The target is 6-carboxy-5,6,7,8-tetrahydropterin synthase from Bdellovibrionales.

Target sequence: MNTLIELTDSFSAAHLYHQPKWDQAKNDQEFGRCHTPHGHGHNYRVEVLFQAPPSLQTLEQGESSPELKTHQEALHEETRRLDHEHLNFVIPEFKNIVPTTENIARVLMERLQARKLPWAPTRLRLYEMNDLWVEVLA

Starting binder sequence: SILAREIVKLILAFFPLTPEERREMGEALLEELEEAVEEVEETGEPAEVVFQAKYPPSIDRPVKAYGQDEDWLVDVTITPRGKIEIEIRR

Predicted starting complex, target first:
């Protein structure tokens, strides 16, 4: 049986719709009234679909699968690096890339892929709101 | 069935169980899952199993797992309180 496991996490972050490669006039033209000097914050929810092997390892005595813990901790470390941060100013990937919901989702997927985890991430969904989300495929 | 046994193995991987607890929970799950598999084979319609574990899983948030082979699709949800919801379909 082929098995996919969905792990979830959440984080709060602020962002600014501002392209640093553009002057003020260009930014005002492209982002309009969504462009504010200080940005705004969201409570994000992330769902990551991992490709697991047909059978998960179980420990002989009183422990769950160590792979489950490894992947949950990895996801949590990546969300913690964004949590309570202003993405434009703190996160290296967002120095030159606007931290839109799609770009945040892409960065999270790329960071998870870079970890070379035993279970490959195949799909990441990032919710800005329950009815406003984006999806990145591996 | 082979499917029911694979679903049991998948579910038990989320629980920190002694060998006796694993056997006990595995047998109870297997009984319910065998009935659900037979129901799908007989009716062609999806079957659901709701199971409450006696022991908490080693998770702090709900987990979803999706199983697939040539003949079957399986959705599993496990909550931190040990509620397990399984849907089996072709």
């Amino acid at each position: 049986m082929n098995t996919l496991i969905e792990l979830t996490d959440s984080f709060s972050a602020a962002h600014l719709y501002h392209q640093p490669k553009w002057d003020q006039a260009k930014n005002d033209q492209e982002f309009g009234r969504c462009h504010t000097p200080h940005g705004h914050g969201h409570n994000y929810r992330v769902e990551v679909l991992f490709q697991a092997p047909p059978s998960l390892q179980t420990l002989e005595q009183g422990e769950s699968s160590p792979e489950l813990k490894t992947h949950q901790e990895a996801l949590h470390e990546e969300t913690r690096r964004l949590d309570h941060e202003h993405l434009n100013f703190v996160i290296p990937e967002f120095k030159n890339i606007v931290p839109t919901t799609e770009n945040i989702a892409r960065v999270l997927m790329e960071r998870l892929q870079a970890r070379k985890l035993p279970w490959a991430p195949t799909r990441l969904r990032l919710y800005e709101m329950n009815d406003l989300w984006v999806e990145v495929l591996a | 069935s082979i499917l029911a046994r694979e679903i049991v193995k998948l579910i038990l991987a989320f629980f920190p169980l002694t060998p006796e607890e694993r056997r006990e929970m595995g047998e109870a799950l297997l009984e319910e899952l065998e009935e659900a598999v037979e129901e799908v084979e007989e009716t062609g319609e999806p079957a659901e199993v709701v199971f409450q574990a006696k022991y908490p899983p080693s998770i702090d948030r709900p987990v979803k797992a999706y199983g697939q082979d040539e003949d079957w699709l399986v959705d599993v949800t496990i909550t931190p309180r040990g509620k397990i919801e399984i849907e089996i379909r072709r």

All structures and binding effects described here come from computation, and none has been measured.

The first mutant makes two replacements in a binder loop, S58T and R61L. In the starting design, which serves as the reference, S58 hydrogen-bonds to target S64, and R61 lies against target D9 in a salt bridge. Predicted affinity is lower, and the reference stands. T58 touches target S64 without the hydrogen bond, while L61 finds no lasting partner. Leucine cannot pair with a carboxylate, so the lost salt bridge is a plausible cause, although the two effects are not separated.

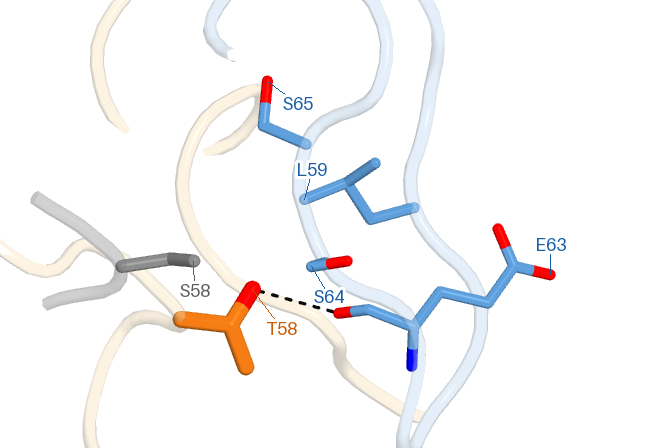
S58T beside target L59, E63, S64 and S65, with the old side chain in gray, the new one in orange and the target's residues in blue. Each close-up shows one of several predicted models, with close polar atoms joined by dashes; the text follows the consensus of the predictions, so the two can differ.

L10Q and R22G alter the binder's first and second helices, where L10 rests on target T3 and R22 donates a hydrogen bond to the backbone of target L59. The calculation strongly disfavors the pair, which is dropped. The model no longer places the binder reliably. Glutamine makes a hydrophobic position polar, and glycine both removes the donor and tends to destabilize a helix; either could be responsible.

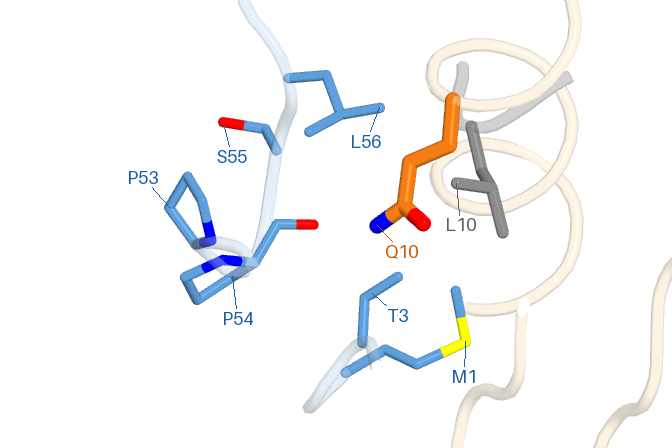
L10Q, overlaid on the reference pose, with target M1, T3, P53, P54, S55 and L56.

A65I lies in the binder's second strand, which pairs with the target's N-terminal strand. The alanine only grazes target L4 and I5. Predicted binding is improved, and this mutant becomes the reference. I65 itself makes only light contact with target T3, L4 and I5, but binder L10 now reaches target L56. Isoleucine is well suited to β-strands and may steady the paired strand or adjust the packing around it.

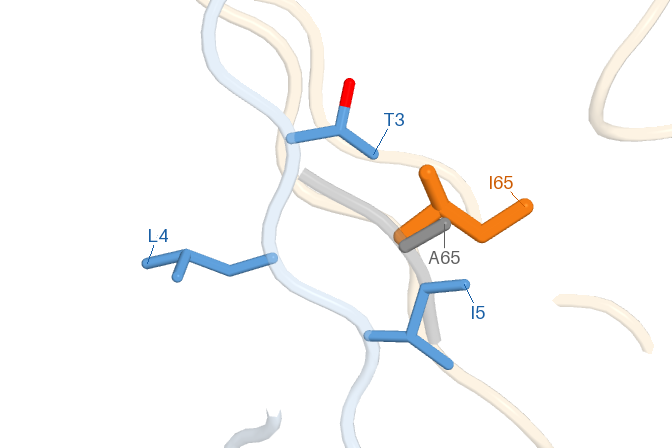
A65I next to target T3, L4 and I5.

D60W and D69Y replace two binder aspartates, one in a loop that brushes target Q72 and one in the second strand with no consistent partner. By the model, this mutant is more likely to bind, and both replacements are carried forward. W60 lies against target Q72 and H76, and Y69 against target M1. Binder I59 also gains contact with target L68, and binder R61 a hydrogen bond to target S10. Aromatic rings can cover surface that short, charged side chains leave open, but the gain cannot be assigned to either ring.

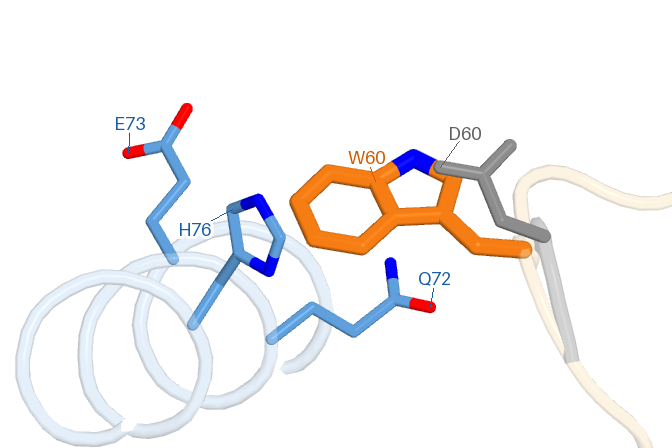
D60W with target Q72, E73 and H76.

K64N and Y69V both fall in the binder's second strand. K64 shares a backbone hydrogen bond with target E6, and Y69 touches target M1. Predicted affinity is much lower, so the reference is kept. No dependable bound arrangement emerges. Asparagine is a poor strand former and gives up a positive charge near target E6, which could upset the pairing, though the smaller side chain at 69 may also contribute.

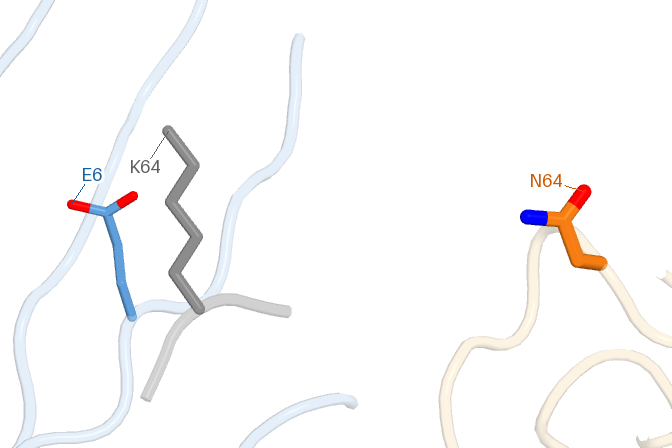
K64N, superposed on the reference pose, beside target E6.

The next mutant combines I59V and Y66F. In the binder loop, I59 contacts target L68; in the strand, Y66 forms a backbone hydrogen bond with target L4 and lies against target L4 and L49. Predicted binding is essentially unchanged, and neither replacement is adopted. F66 preserves the tyrosine's contacts, while V59 only skims target L68 and Q72. The hydroxyl at 66 and the extra carbon at 59 both appear dispensable.

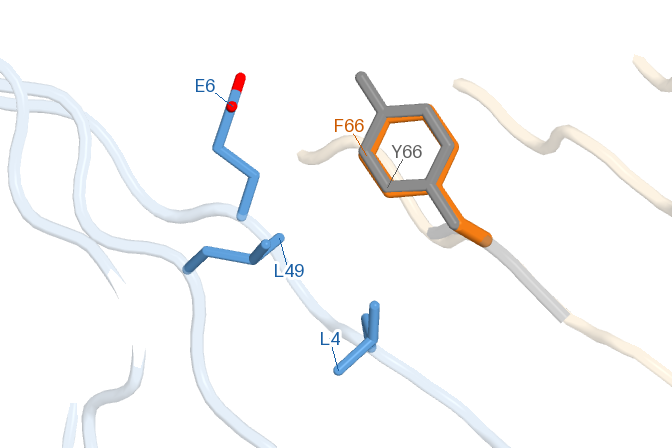
Y66F among target L4, E6 and L49.

S58A removes the binder hydroxyl that hydrogen-bonds to target S64, at a residue that also makes a backbone hydrogen bond with target Q72. The calculation shows no real preference, and serine stays. A58 retains the bond to target Q72 and loses the other. The hydroxyl thus seems to add little, which points toward R61L as the costlier replacement in the first mutant, unless threonine's branching is itself a burden.

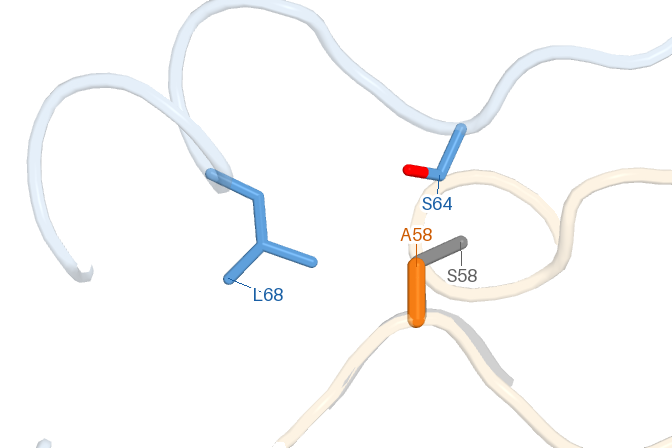
S58A near target S64 and L68.

A13F and G67T enlarge two small binder residues. A13, in the first helix, touches target L56 and shares a backbone hydrogen bond with target S65; G67, in the second strand, scarcely meets target M1 and N2. The mutant is favored by the calculation and takes over as the reference. F13 gives up the backbone bond but spreads across target L56, Q57, S65, L68 and W119. T67 lies against target M1 and hydrogen-bonds to target T3. Nearby contacts shift: binder P19 moves from target Q61 to E60, binder S58 settles against target S64, and binder L10 and I59 draw away from target L56 and L68, respectively. Filling a largely hydrophobic recess and replacing a flexible glycine with a good strand former are both credible reasons for the gain.

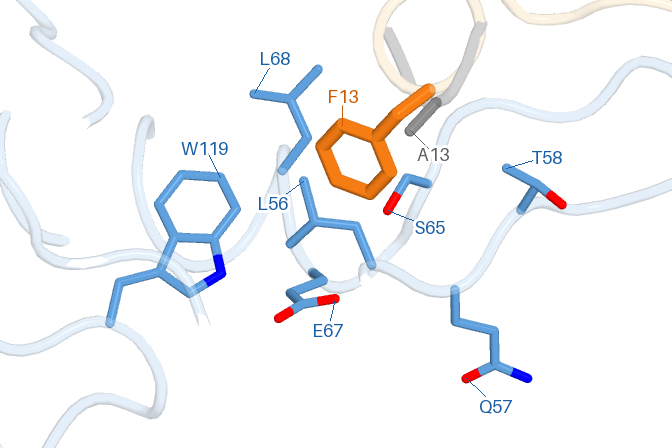
A13F with target L56, Q57, T58, S65, E67, L68 and W119.

Y69V is now made alone, shrinking the binder side chain that rests on target M1. Predicted affinity is about the same, and the reference keeps its tyrosine. Valine still reaches target M1, and binder F13 adds contact with target T58. A modest hydrophobic group seems sufficient here. This makes K64N the likelier cause of the earlier loss with K64N and Y69V, although the reference has since changed.

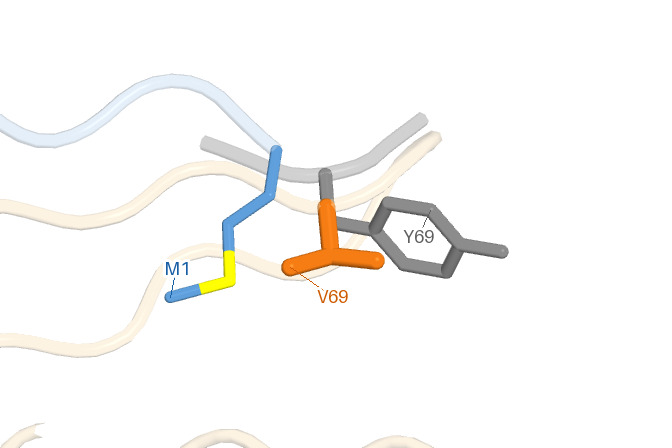
Y69V beside target M1.

L10P and I65R replace the binder's helical leucine on target T3 and its strand isoleucine, which lightly touches target T3, L4 and I5. This mutant is far less likely to bind, by the model, and is set aside. Its position on the target is too uncertain for contacts to be read. Proline interrupts a helix's hydrogen bonding, and arginine brings a long, charged group into mostly nonpolar surroundings, so either might disrupt the complex.

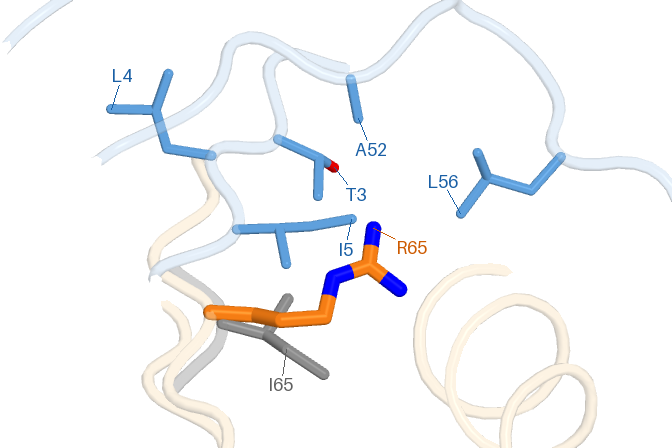
I65R, laid onto the reference pose, with target T3, L4, I5, A52 and L56.

E45K and W60E change two binder loops. E45 has no regular contact with the target, whereas W60 covers target Q72, E73 and H76 and makes a backbone hydrogen bond with target Q72. Predicted binding hardly moves, leaving the reference in place. K45 also stays clear of the target, E60 merely grazes target Q72, and binder S58 no longer presses against target S64. The contacts do not explain this tolerance. Unless K45 compensates, the tryptophan matters less than its broad footprint suggests.

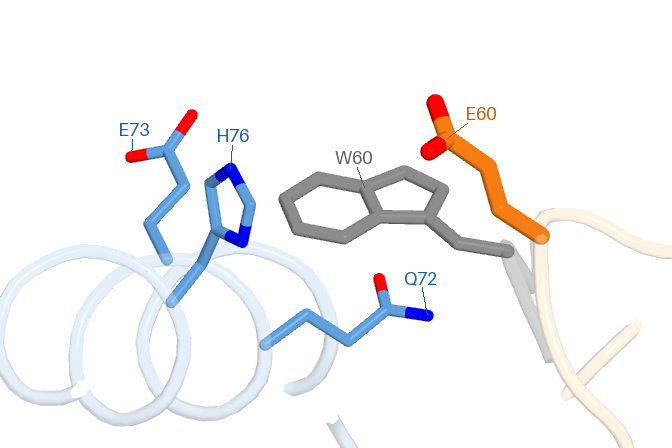
W60E facing target Q72, E73 and H76.

F13L and F14I exchange neighboring rings in the binder's first helix for aliphatic side chains. F13 contacts target L56, Q57, S65, L68 and W119, and F14 contacts target I5 and L68. The calculation disfavors this mutant, and both phenylalanines remain. L13 touches target L56 and L59 and regains the backbone bond to target S65, while I14 keeps only target L68. Binder I59 gains contact with target Q72, but binder P19, S58 and W60 each lose an interaction. The smaller side chains probably fill this hydrophobic region less completely.

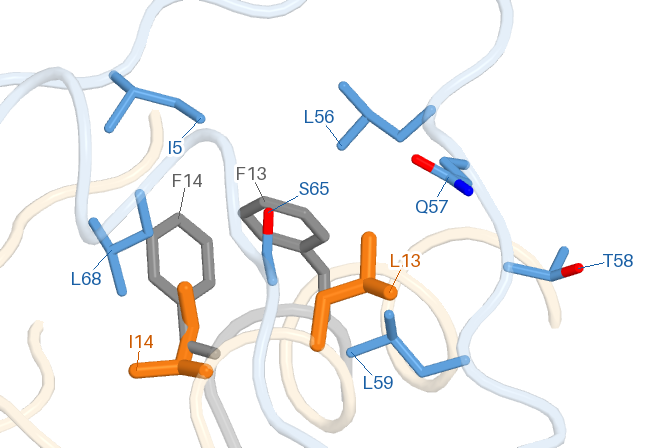
F13L and F14I with target I5, L56, Q57, T58, L59, S65 and L68.

I59V and I65V each shorten a binder isoleucine that makes only glancing contact, the former with target L68 and Q72 and the latter with target T3, L4 and I5. Predicted affinity is similar, so the reference is retained. V59 remains peripheral, while V65 sits against target I5. Valine and isoleucine are both nonpolar and β-branched, and at 65 this shared character may count for more than length.

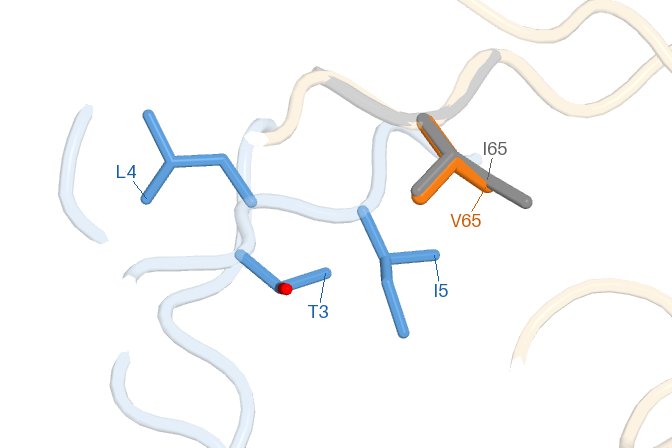
I65V next to target T3, L4 and I5.

F14Y adds a hydroxyl to the binder ring that lies against target I5 and L68. Predicted binding is sharply reduced, and the replacement is discarded. Y14 touches the same residues, and binder L10 regains target L56. However, binder F13 loses target Q57, binder S58 loosens against target S64, and binder W60 loses its backbone bond to target Q72. These shifts alone hardly account for so large an effect. A hydroxyl confined among nonpolar side chains may crowd them and shed its water without finding another partner.

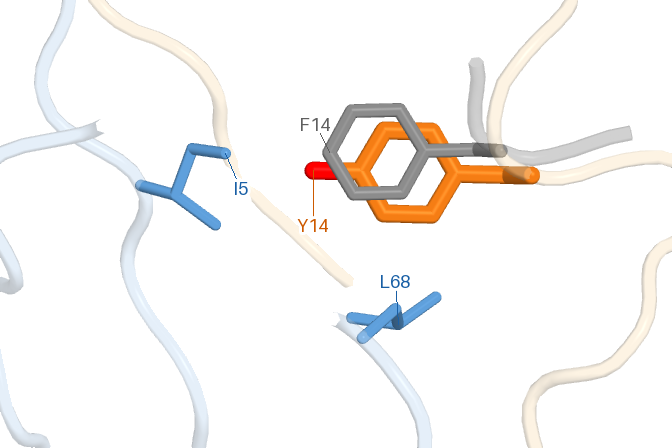
F14Y with target I5 and L68.

Y66F, made alone, removes the hydroxyl from the binder residue that pairs through its backbone with target L4 and rests on target L49. By the model, binding is about as likely as before, and the reference does not change. F66 keeps both interactions, consistent with the hydroxyl playing little part.

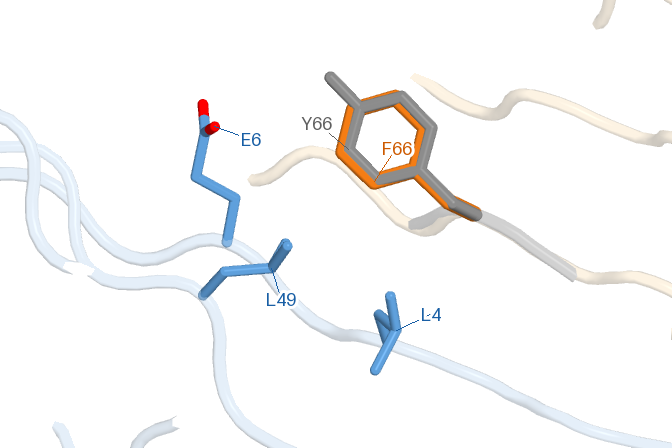
Y66F beside target L4, E6 and L49.

L17M and R61K are conservative replacements in binder loops. L17 shares a backbone hydrogen bond with target G62; R61 forms a salt bridge with target D9 and a hydrogen bond with target S10. The calculation is nearly indifferent, and neither is carried forward. M17 keeps the backbone bond, but K61 only brushes target T8, D9 and S10, and binder S58 loses hold of target S64. Lysine preserves the charge that leucine removed, so a positive group near target D9 may suffice without a fixed salt bridge.

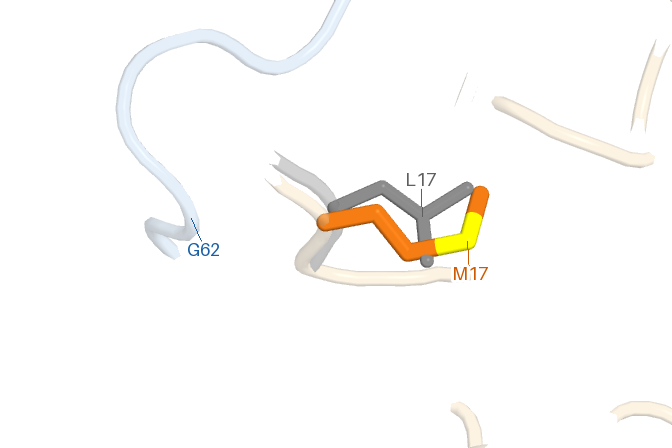
L17M beside target G62.

F14N puts a small amide in place of the binder ring on target I5 and L68. Predicted affinity is lower, and the reference stands. N14 touches target L68 but not I5, and binder F13 shifts from target Q57 toward L59. Loss of hydrophobic bulk is the likely cost. Since tyrosine is disfavored even more, the site appears to select for both fit and nonpolar character.

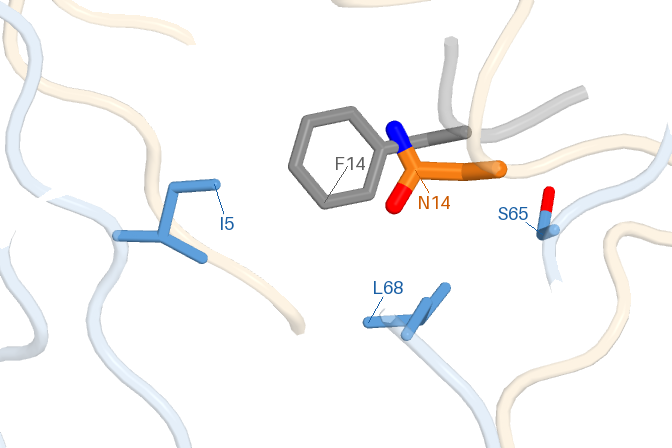
F14N with target I5, S65 and L68.

Y66H places a smaller, more polar ring at the binder position that bonds to the backbone of target L4 and touches target L49. Predicted binding is little changed, and tyrosine is kept. H66 loses target L49 but maintains the backbone hydrogen bond, suggesting that strand pairing is this position's main contribution.

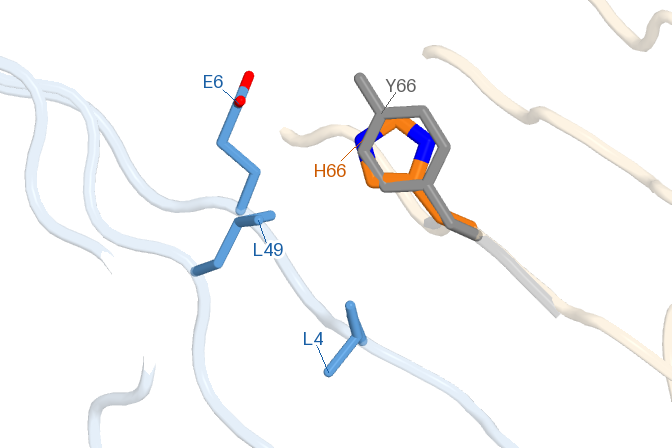
Y66H near target L4, E6 and L49.

E6D and F13L shorten two side chains in the binder's first helix. E6 rests on target M1, and F13 spans target L56, Q57, S65, L68 and W119. The model finds this mutant less likely to bind, and it is not adopted. D6 still touches target M1. L13 again contacts target L56 and L59 and bonds to the backbone of target S65, losing the ring's wider reach. Both mutants containing F13L are disfavored, which implicates that replacement, although it is never tested alone and aspartate could also weaken the helix.

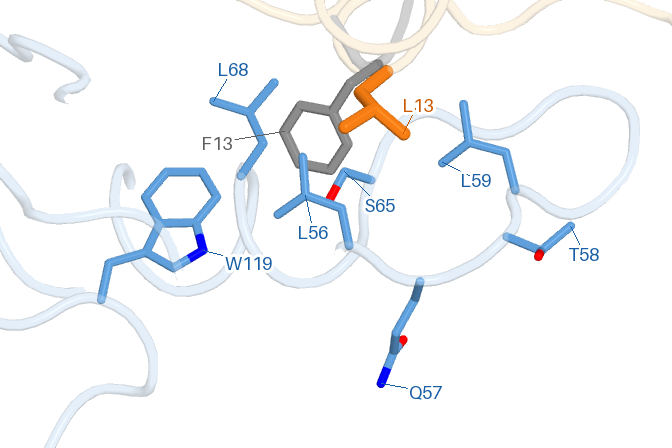
F13L with target L56, Q57, T58, L59, S65, L68 and W119.

The best design overall is the last reference, carrying A13F, D60W, A65I, G67T and D69Y. Its interface is modelled with confidence, and its predicted affinity is much higher than that of the starting design.

Final binder sequence: SILAREIVKLILFFFPLTPEERREMGEALLEELEEAVEEVEETGEPAEVVFQAKYPPSIWRPVKIYTQYEDWLVDVTITPRGKIEIEIRR

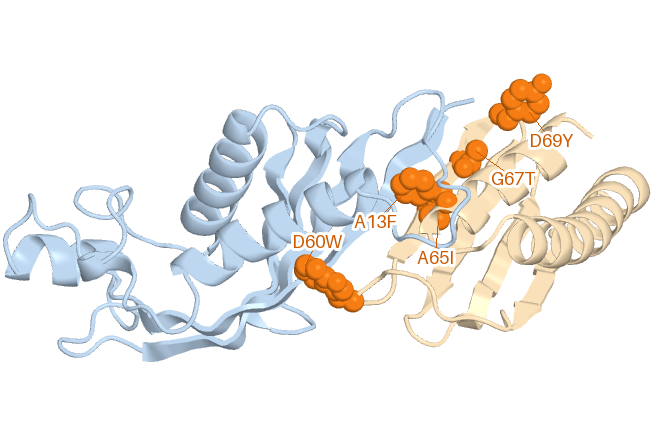
The whole final complex, with the target in pale blue, the binder in pale orange and the side chains that differ from the start as orange spheres.

The predictions favor a binder that pairs a strand with target N2, L4 and E6 through the backbones of its residues 68, 66 and 64. Along that binder strand, they support lysine at 64, isoleucine or valine at 65 and threonine at 67, within reach of target M1 and T3. Position 66 accepts tyrosine, phenylalanine or histidine, and 69 accepts tyrosine or valine.

Beside the strand, the model prefers phenylalanines on the binder helix, with F13 against target L56, L68 and W119 and F14 against target I5 and L68. Position 14 gives the clearest evidence of selectivity, since tyrosine and asparagine each reduce predicted binding on their own. In the binder loop, a positive charge at 61 near target D9 appears useful, while 58, 59 and 60 are more permissive.

The calculation argues against polar groups at binder position 14 and smaller side chains at 13 and 14. It also counsels caution with glutamine or proline at 10, glycine at 22, leucine at 61, asparagine at 64 and arginine at 65, though each of these is disfavored only in combination with another replacement.